A methionine on a loop was the most distinctive residue of this site, offering a flexible, nonpolar side chain just beyond a pair of valines. It belonged to the target, adenosyl cobinamide kinase/adenosyl cobinamide phosphate guanylyltransferase from Eubacterium, and the site also took in a helix and strands rich in isoleucine and valine. All structures and binding effects described here were computed, and none is an experimental finding.

The target sequence: MLKLFIGGNSQGHNDLAIKAYNGIIADGKEDSIESIENADVIVNYHEFVRKIMENGKDPLEFSQNINAKAVACDEVGCGVVPMDKKQILYREAVGRSCCILAERAERVTRVICGIGVIIK

The starting minibinder, 90 residues in three helices: SPEEKKAEKELEKANKEKEEGIKKVQEKYQKIKELTKEEKLQMVREVDEIIKKYFKKVEKILKKYGLDPKEYLGGDIPLHLKLAKLPDQQ

Predicted structure:
Amino acid sequence: MLKLFIGGNSQGHNDLAIKAYNGIIADGKEDSIESIENADVIVNYHEFVRKIMENGKDPLEFSQNINAKAVACDEVGCGVVPMDKKQILYREAVGRSCCILAERAERVTRVICGIGVIIK
Amino acid sequence: SPEEKKAEKELEKANKEKEEGIKKVQEKYQKIKELTKEEKLQMVREVDEIIKKYFKKVEKILKKYGLDPKEYLGGDIPLHLKLAKLPDQQ
Repeated sequence: MLKLFIGGNSQGHNDLAIKAYNGIIADGKEDSIESIENADVIVNYHEFVRKIMENGKDPLEFSQNINAKAVACDEVGCGVVPMDKKQILYREAVGRSCCILAERAERVTRVICGIGVIIK
Repeated sequence: SPEEKKAEKELEKANKEKEEGIKKVQEKYQKIKELTKEEKLQMVREVDEIIKKYFKKVEKILKKYGLDPKEYLGGDIPLHLKLAKLPDQQ
């Protein structure tokens, strides 16, 4: 079952996701959509959302169907509020995607400065 | 727009103040060698109180420049806070 790790930028949630499951790791920033879809662990999920949107596709659909066992996603919504329309849409898409993942997950961990706090 | 550019400057300043506050909370709890469960929960509460105050300030800034907060914030509190069931849900 899915374990979700969320945190502000660079809080250590990517590392915790990697430790949570021994498998194929994909990076939402660096890897292809196909590689990410086939991974057991996805880090930088917020960048996967960006990649999906840049390809004209629906990140909510991908978030409903991925089979990863561990996912780490930045809390993009807690950062600077953008004025640009595309960035507003991106910010909302990350949040909505994380809500889908959190509903599916058996565990959600909030990570602050390397400290994990289970919230689901 | 000129209003958006002015709001953007104030929003960036508010975000810096939020980040400075969160850093101080992190430094406070990093001094504790072995955090209890209650100390971890308190750290989260302190961080989220800072974030809540930040979003109240964001709303005031947007309104000051005639901008509708729903257009920029997605109509309610940040979505990640909803999934976490944090103190702003009291």

Each candidate was made from the parent sequence, meaning the best design up to that point. Target residues are labelled as such, and all others belong to the binder.

## Candidate 1: F55L

F55, in the second helix, rested against target C78. The predicted effect of F55L on binding was neutral, and the parent sequence was kept. Leucine only grazed target G77 and R91, which suggested that the aromatic ring's contact was dispensable.

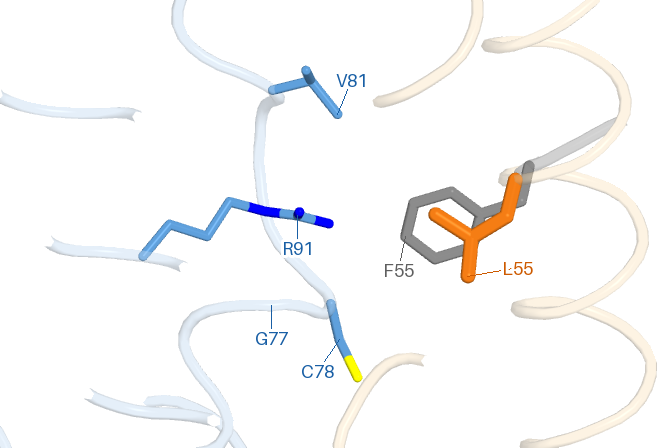
F55L beside target G77, C78, V81 and R91, with the old side chain gray, the new one orange and target residues blue. Only one of the repeated predictions is pictured each time, with dashes for its possible hydrogen bonds; the description keeps to bonds found in a majority of the models.

## Candidate 2: E71R, L73S, L83R

In the loop before the third helix, E71 brushed target I88 and L73 lay against target V81. L83, within that helix, met target C98 and A102. Together the changes were predicted to disfavor binding and were dropped.

R71 still brushed target I88, while S73 and R83 scarcely reached target R91 and C99, respectively. Losing two leucines from nonpolar surfaces was the likely cost, though their shares could not be separated.

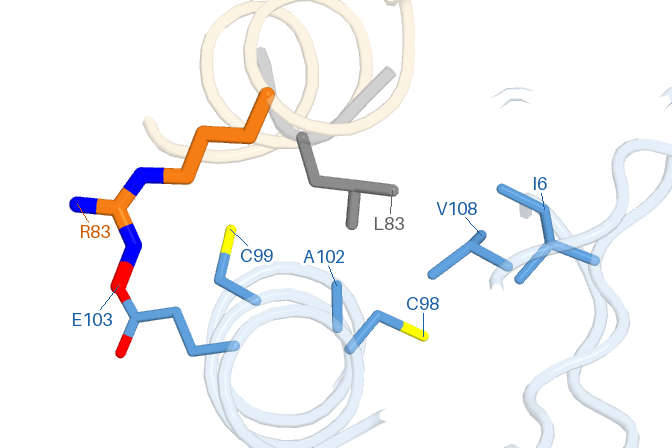
L83R among target I6, C98, C99, A102, E103 and V108.

## Candidate 3: H80F

H80, in the third helix, touched target C78. Grafting H80F onto the parent sequence left its modelled grip about the same, so it was not adopted. Phenylalanine found no stable target contact, implying that the histidine's had contributed little.

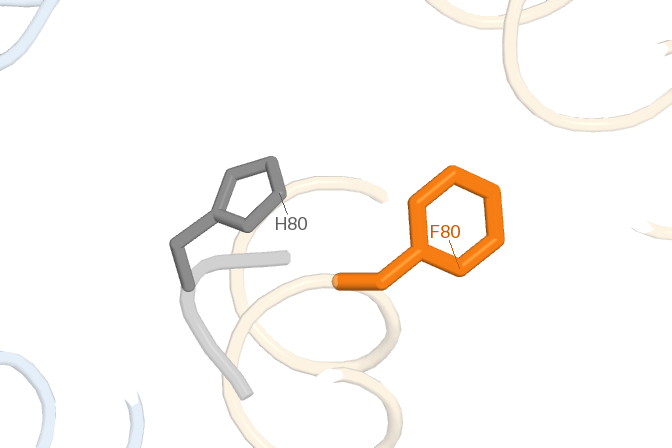
H80F, with the old binder overlaid on the new pose and no target residue near enough to draw.

## Candidate 4: E4L, L83S, A84R

E4, in the first helix, leaned on target M83. In the third, L83 met target C98 and A102, and A84 skimmed target I119. With these changes swapped in, the design ended up a weaker predicted binder and was set aside.

L4 hardly reached target M83, S83 had no steady partner, and R84 pressed against target K120, bringing two positive charges together. Lost packing and repulsion were both plausible causes.

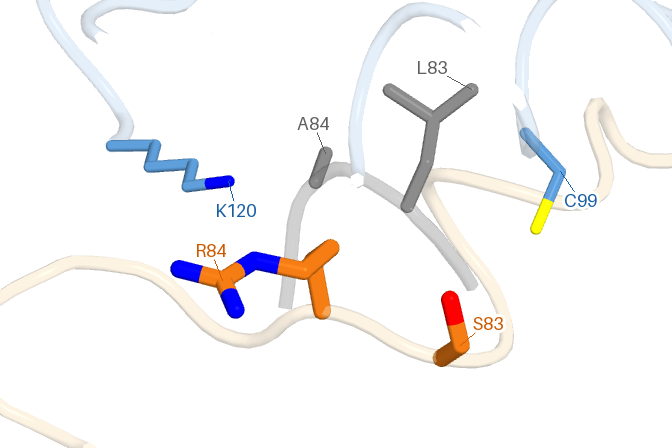
L83S and A84R near target C99 and K120, with the old binder overlaid on the new pose.

## Candidate 5: L86V

L86, late in the third helix, had no steady contact with the target. L86V had no appreciable computed effect and was not kept. Valine also lacked a partner, and a new contact between L79 and target C98 brought no evident benefit.

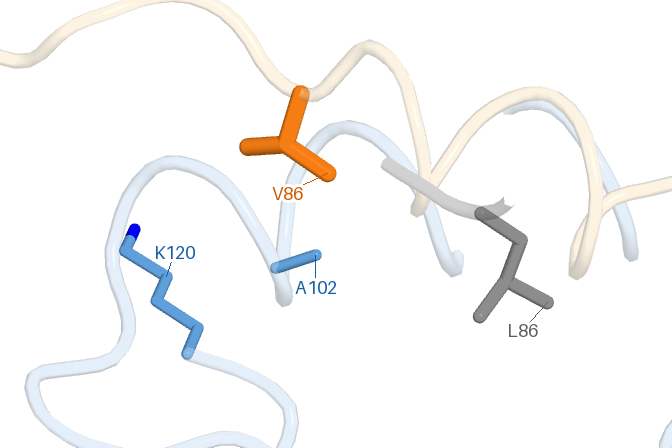
L86V near target A102 and K120, with the old binder overlaid on the new pose.

## Candidate 6: N15H

N15, in the first helix, sat against target V80. N15H had a neutral influence on predicted binding, so the parent sequence stood. Histidine covered target G79 as well as V80, but that extra coverage apparently added little.

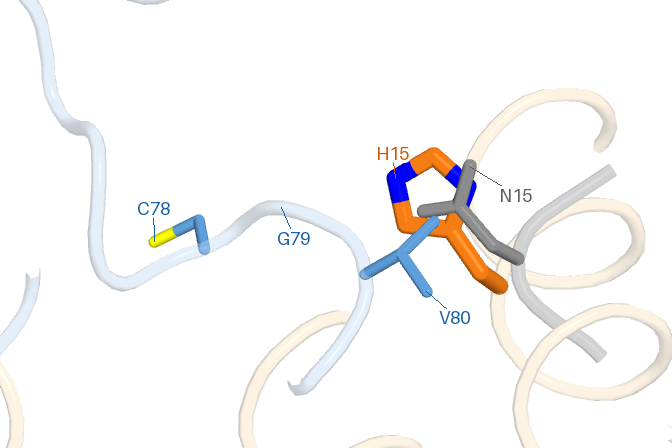
N15H beside target C78, G79 and V80.

## Candidate 7: V58L

V58, in the second helix, contacted target V81. Introducing V58L left the expected grip essentially unchanged, and valine stayed. Leucine kept the same partner, while the backbone of Y72 gained a hydrogen bond to target R91. Either aliphatic side chain seemed to suit this nonpolar spot.

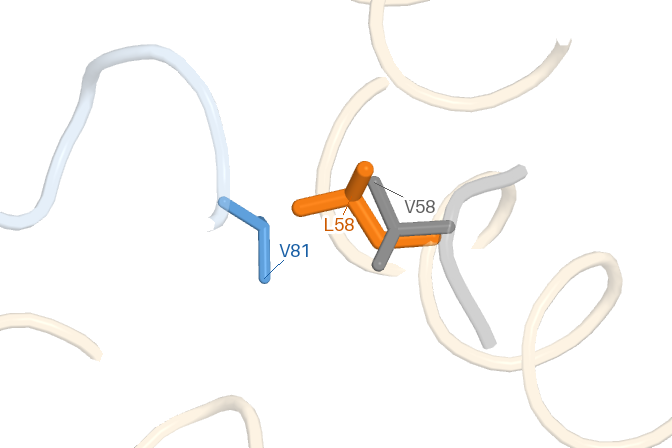
V58L beside target V81.

## Candidate 8: K40Y, E71D, Y72F

K40, in the second helix, lay across target I115 and V117. In the binder's loop, E71 brushed target I88, and Y72 nestled against target M83 and I88. This combination made a far weaker binder in the prediction and was discarded.

D71 and F72 preserved their contacts, and Y40 added a hydrogen bond to the backbone of target I115. N15 and P78 also gained contacts at the target loop. However, L35 and M43 lost their packing against target I115, and Q26 lost target I112. The bulky tyrosine may have displaced its neighbors from the strands, although it was not tested alone.

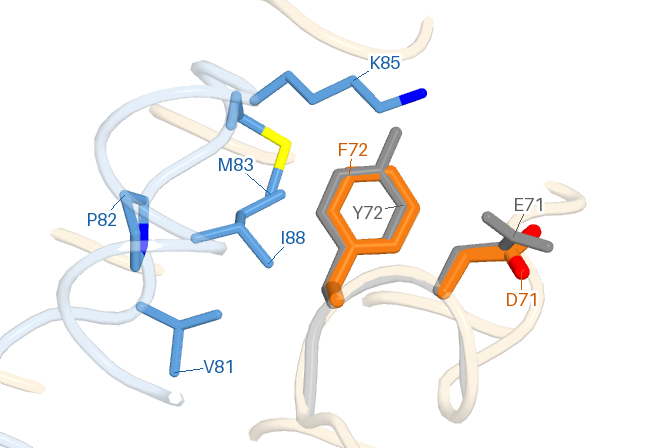
Y72F and E71D near target V81, P82, M83, K85 and I88.

## Candidate 9: E12S, Q26D, L73I

In the first helix, E12 had no steady partner, while Q26 hydrogen-bonded to target Q11 and touched target I112 and C113. L73 met target V81. The predicted effect of the three changes was unfavorable, and none was retained.

S12 remained unengaged, D26 kept only target C113, and Q30 lost that same cysteine. I73 left target V81 and merely grazed target R91. Aspartate's shorter reach and isoleucine's different branching could each have spoiled the fit.

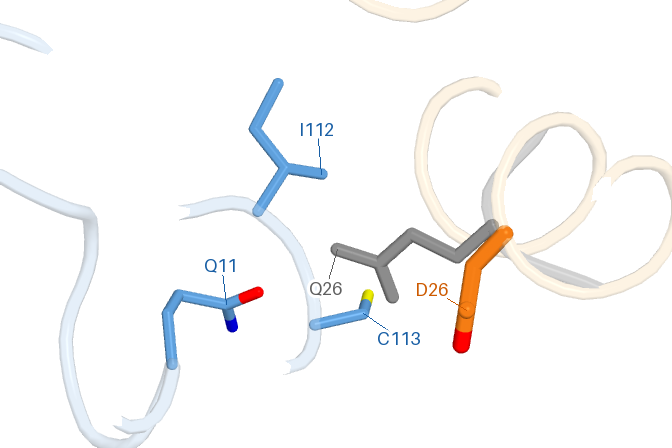
Q26D beside target Q11, I112 and C113.

## Candidate 10: Q30M, K40W, H80N

Q30, in the first helix, touched target C113, K40 lay on target I115 and V117, and H80 met target C78. These changes strongly disfavored modelled binding, and the parent sequence remained.

M30 reached target C113 and I115, W40 kept the lysine's partners, and N80 skimmed target E75 and C78. Despite added contacts from L79 and L83, both L35 and M43 lost target I115, and V44 lost target V117. A large aromatic at position 40 had again accompanied disrupted strand packing, strengthening the case for crowding.

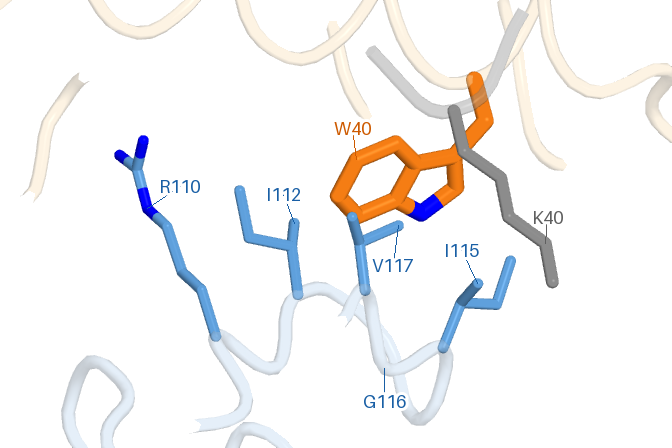
K40W among target R110, I112, I115, G116 and V117.

## Candidate 11: L11R, F55H, Y72F

L11, in the first helix, touched target M83, F55 met target C78, and Y72 contacted target M83 and I88. Grafted onto the parent sequence, the changes left its predicted grip much as it was and were not carried forward.

R11 lay against target V80 and hydrogen-bonded to the backbone of target V81. H55 hydrogen-bonded to target R91 and the backbone of target G77, and F72 kept both partners. The new bonds may only have repaid the cost of stripping water from polar groups.

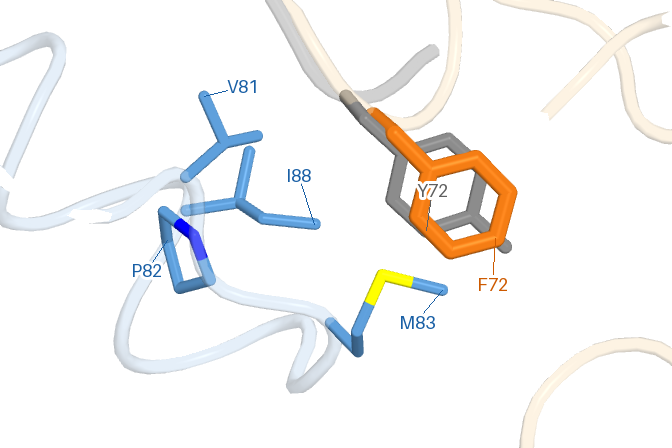
Y72F beside target V81, P82, M83 and I88.

## Candidate 12: E4R, E8D, N15L

E4 and E8, in the first helix, both rested on target M83, and N15 on target V80. After these swaps, the design was expected to bind more weakly and was dropped.

R4 retained its contact, L15 covered target G79 and V80, and L11 gained target V81, but D8 scarcely reached the target methionine. Shortening E8 was one possible cause, and reversing the charge at position 4 was another.

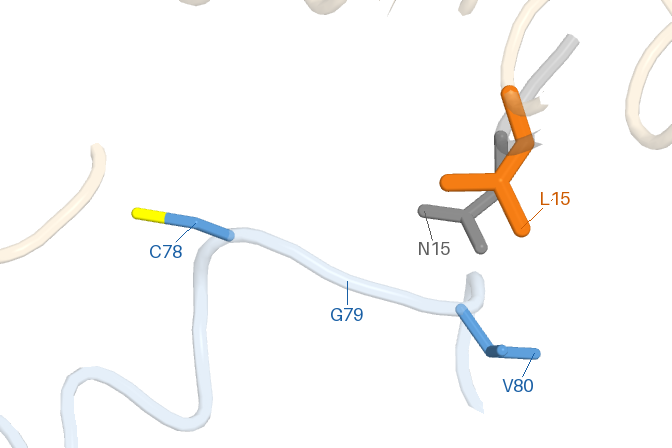
N15L beside target C78, G79 and V80.

## Candidate 13: E17V, K37R, K40Q

Neither E17 in the first helix nor K37 in the second had a steady target contact, whereas K40 spanned target I115 and V117. The computed effect on binding was favorable, and all three changes entered the parent sequence.

V17 stayed unengaged, R37 hydrogen-bonded to the backbone of target I118, and Q40 rested on target V117. L86 also gained target K120. Arginine's long reach and multiple donors may have suited the strand backbone, while glutamine may have fitted without crowding. No single change could be credited.

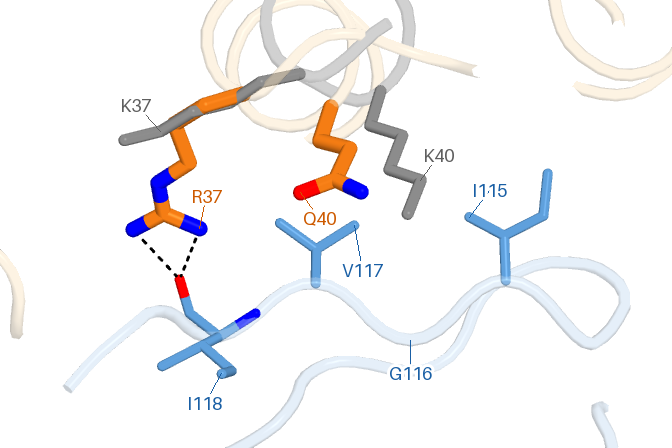
K40Q and K37R along target I115, G116, V117 and I118.

## Candidate 14: P87T

P87, near the end of the third helix, sat against target I119. P87T greatly favored predicted binding, and this candidate became the parent sequence.

Threonine kept the same partner. Elsewhere, E12, N15 and V44 gained target V80, G79 and R110, respectively, while I51 and H80 lost their packing against target C78 and L83 lost target A102. These exchanges did not explain so large a gain. Proline lacks the backbone hydrogen that helices use for bonding, so replacing it may have let the helix end settle differently.

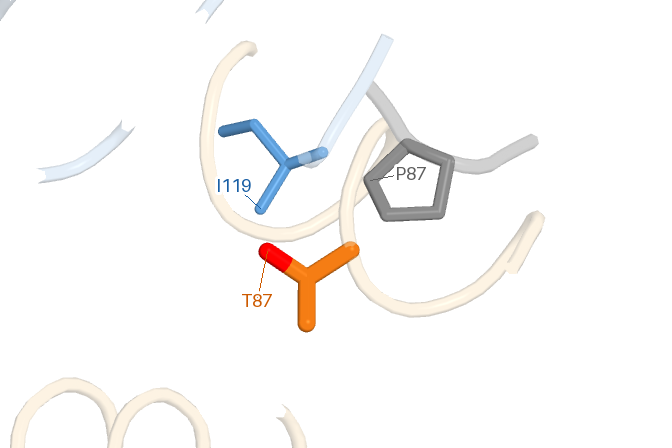
P87T beside target I119.

## Candidate 15: M43K

M43, in the second helix, was tucked against target I112 and I115. Placing M43K in the parent sequence sharply loosened its modelled grip, and methionine was retained.

Lysine made only glancing contact with those isoleucines, and Q26 and L35 also lost their hold on them. The likely reason was that a charged side chain suited this hydrophobic patch poorly and unsettled the surrounding packing.

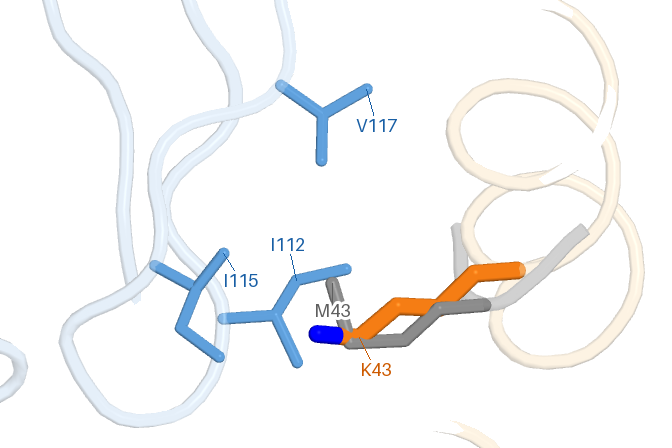
M43K beside target I112, I115 and V117.

## Candidate 16: N15S

N15 now touched both target G79 and V80. With N15S swapped in, the candidate was predicted to bind much like the parent sequence, which stayed in place. Serine kept only target V80, and D76 picked up target G77. Covering target G79 again seemed to matter little.

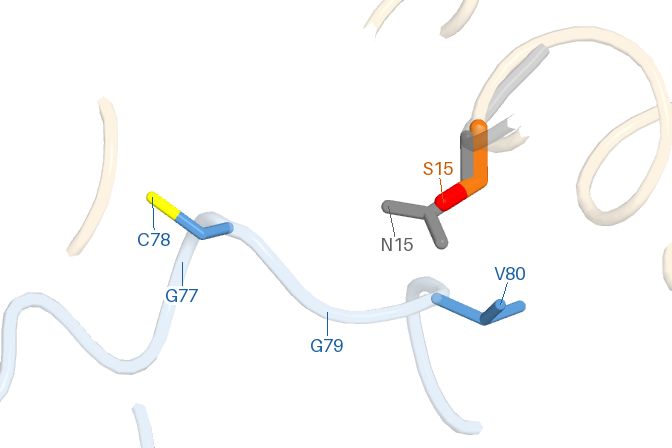
N15S near target G77, C78, G79 and V80.

## Candidate 17: N15Y, I51E, L79F

N15 lay on target G79 and V80, I51 in the second helix grazed target R110, and L79 in the third met target G95, C98 and C99. The changes had no clear net effect on computed binding and were not adopted.

Y15 added a hydrogen bond to the backbone of target G79, and F79 extended to target I6 and V76. E51 formed a salt bridge with target R110 but approached the like-charged target E75. Meanwhile V44, V47 and L83 lost target R110, I112 and I6, respectively, so gains and losses may have cancelled.

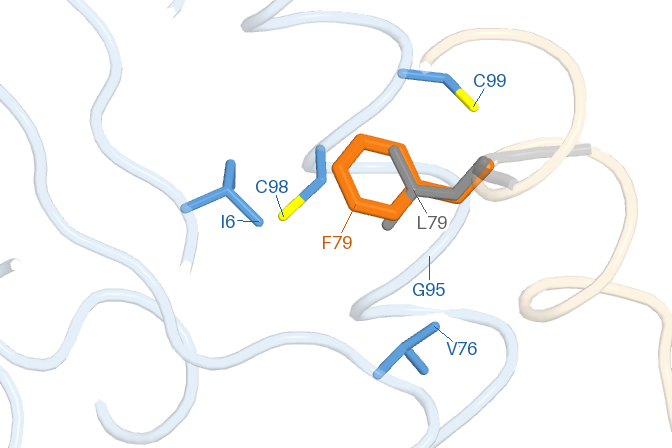
L79F among target I6, V76, G95, C98 and C99.

## Candidate 18: N15Y

Here N15, still against target G79 and V80, was changed alone. N15Y had a neutral influence on predicted binding, and asparagine stayed. Tyrosine spread across target C78, G79 and V80 without the hydrogen bond seen before. Alongside histidine and serine, it suggested a position tolerant of very different sizes.

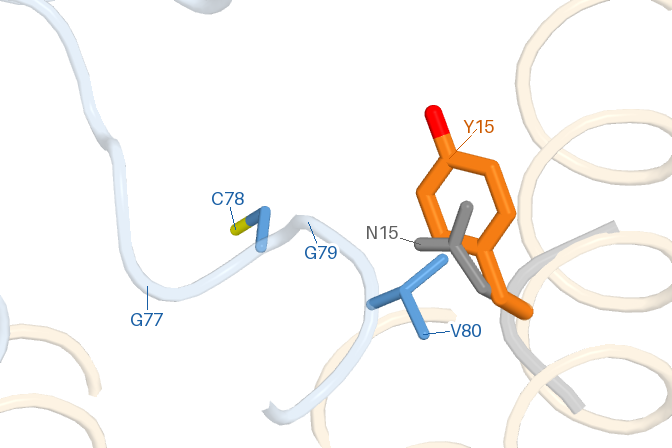
N15Y near target G77, C78, G79 and V80.

## What the predictions favored

The best design was candidate 14, which carried E17V, K37R, K40Q and P87T. It was predicted to bind far better than the starting design, with a confidently modelled interface.

Its sequence: SPEEKKAEKELEKANKVKEEGIKKVQEKYQKIKELTREEQLQMVREVDEIIKKYFKKVEKILKKYGLDPKEYLGGDIPLHLKLAKLTDQQ

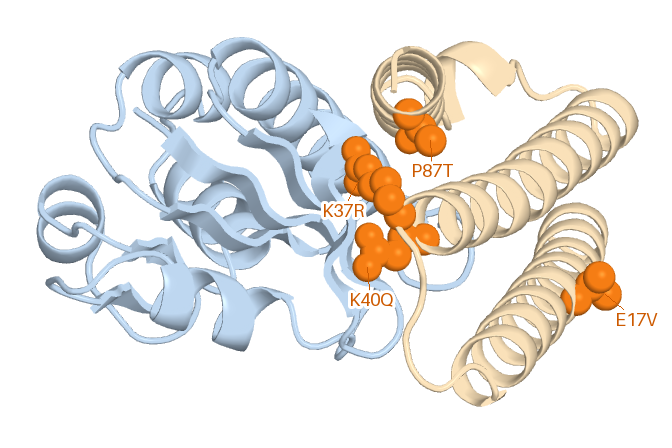
The whole final complex, with the target pale blue, the binder pale orange and the side chains changed from the start as orange spheres.

Most clearly, the predictions favored nonpolar cover for target I112, I115 and V117, supplied by M43 with L35, V44 and V47. All three of the largest predicted setbacks lost the packing of L35 and M43 against target I115. Nearby, the favored design had long polar side chains, with Q26 bonding to target Q11 and R37 to the backbone of target I118, although neither was tested alone.

Along the third helix, the favored arrangement placed L79 on the target helix, L83 and L86 on the target strands, and threonine in place of proline at position 87. D48, D76 and K82 formed salt bridges with target R110, R91 and E103, respectively. At the target loop, E8 and an aromatic at position 72 met target M83, while aliphatic V58 and L73 met target V81. Positions 15, 55 and 80 tolerated the single changes tried, and extra contacts alone did not ensure a predicted gain.

The clearest thing to avoid was lysine at position 43. On the less direct evidence of combined changes, the predictions also argued against large aromatics at 40, shorter side chains at 8 and 26, polar residues at 83 and giving up leucine at 73.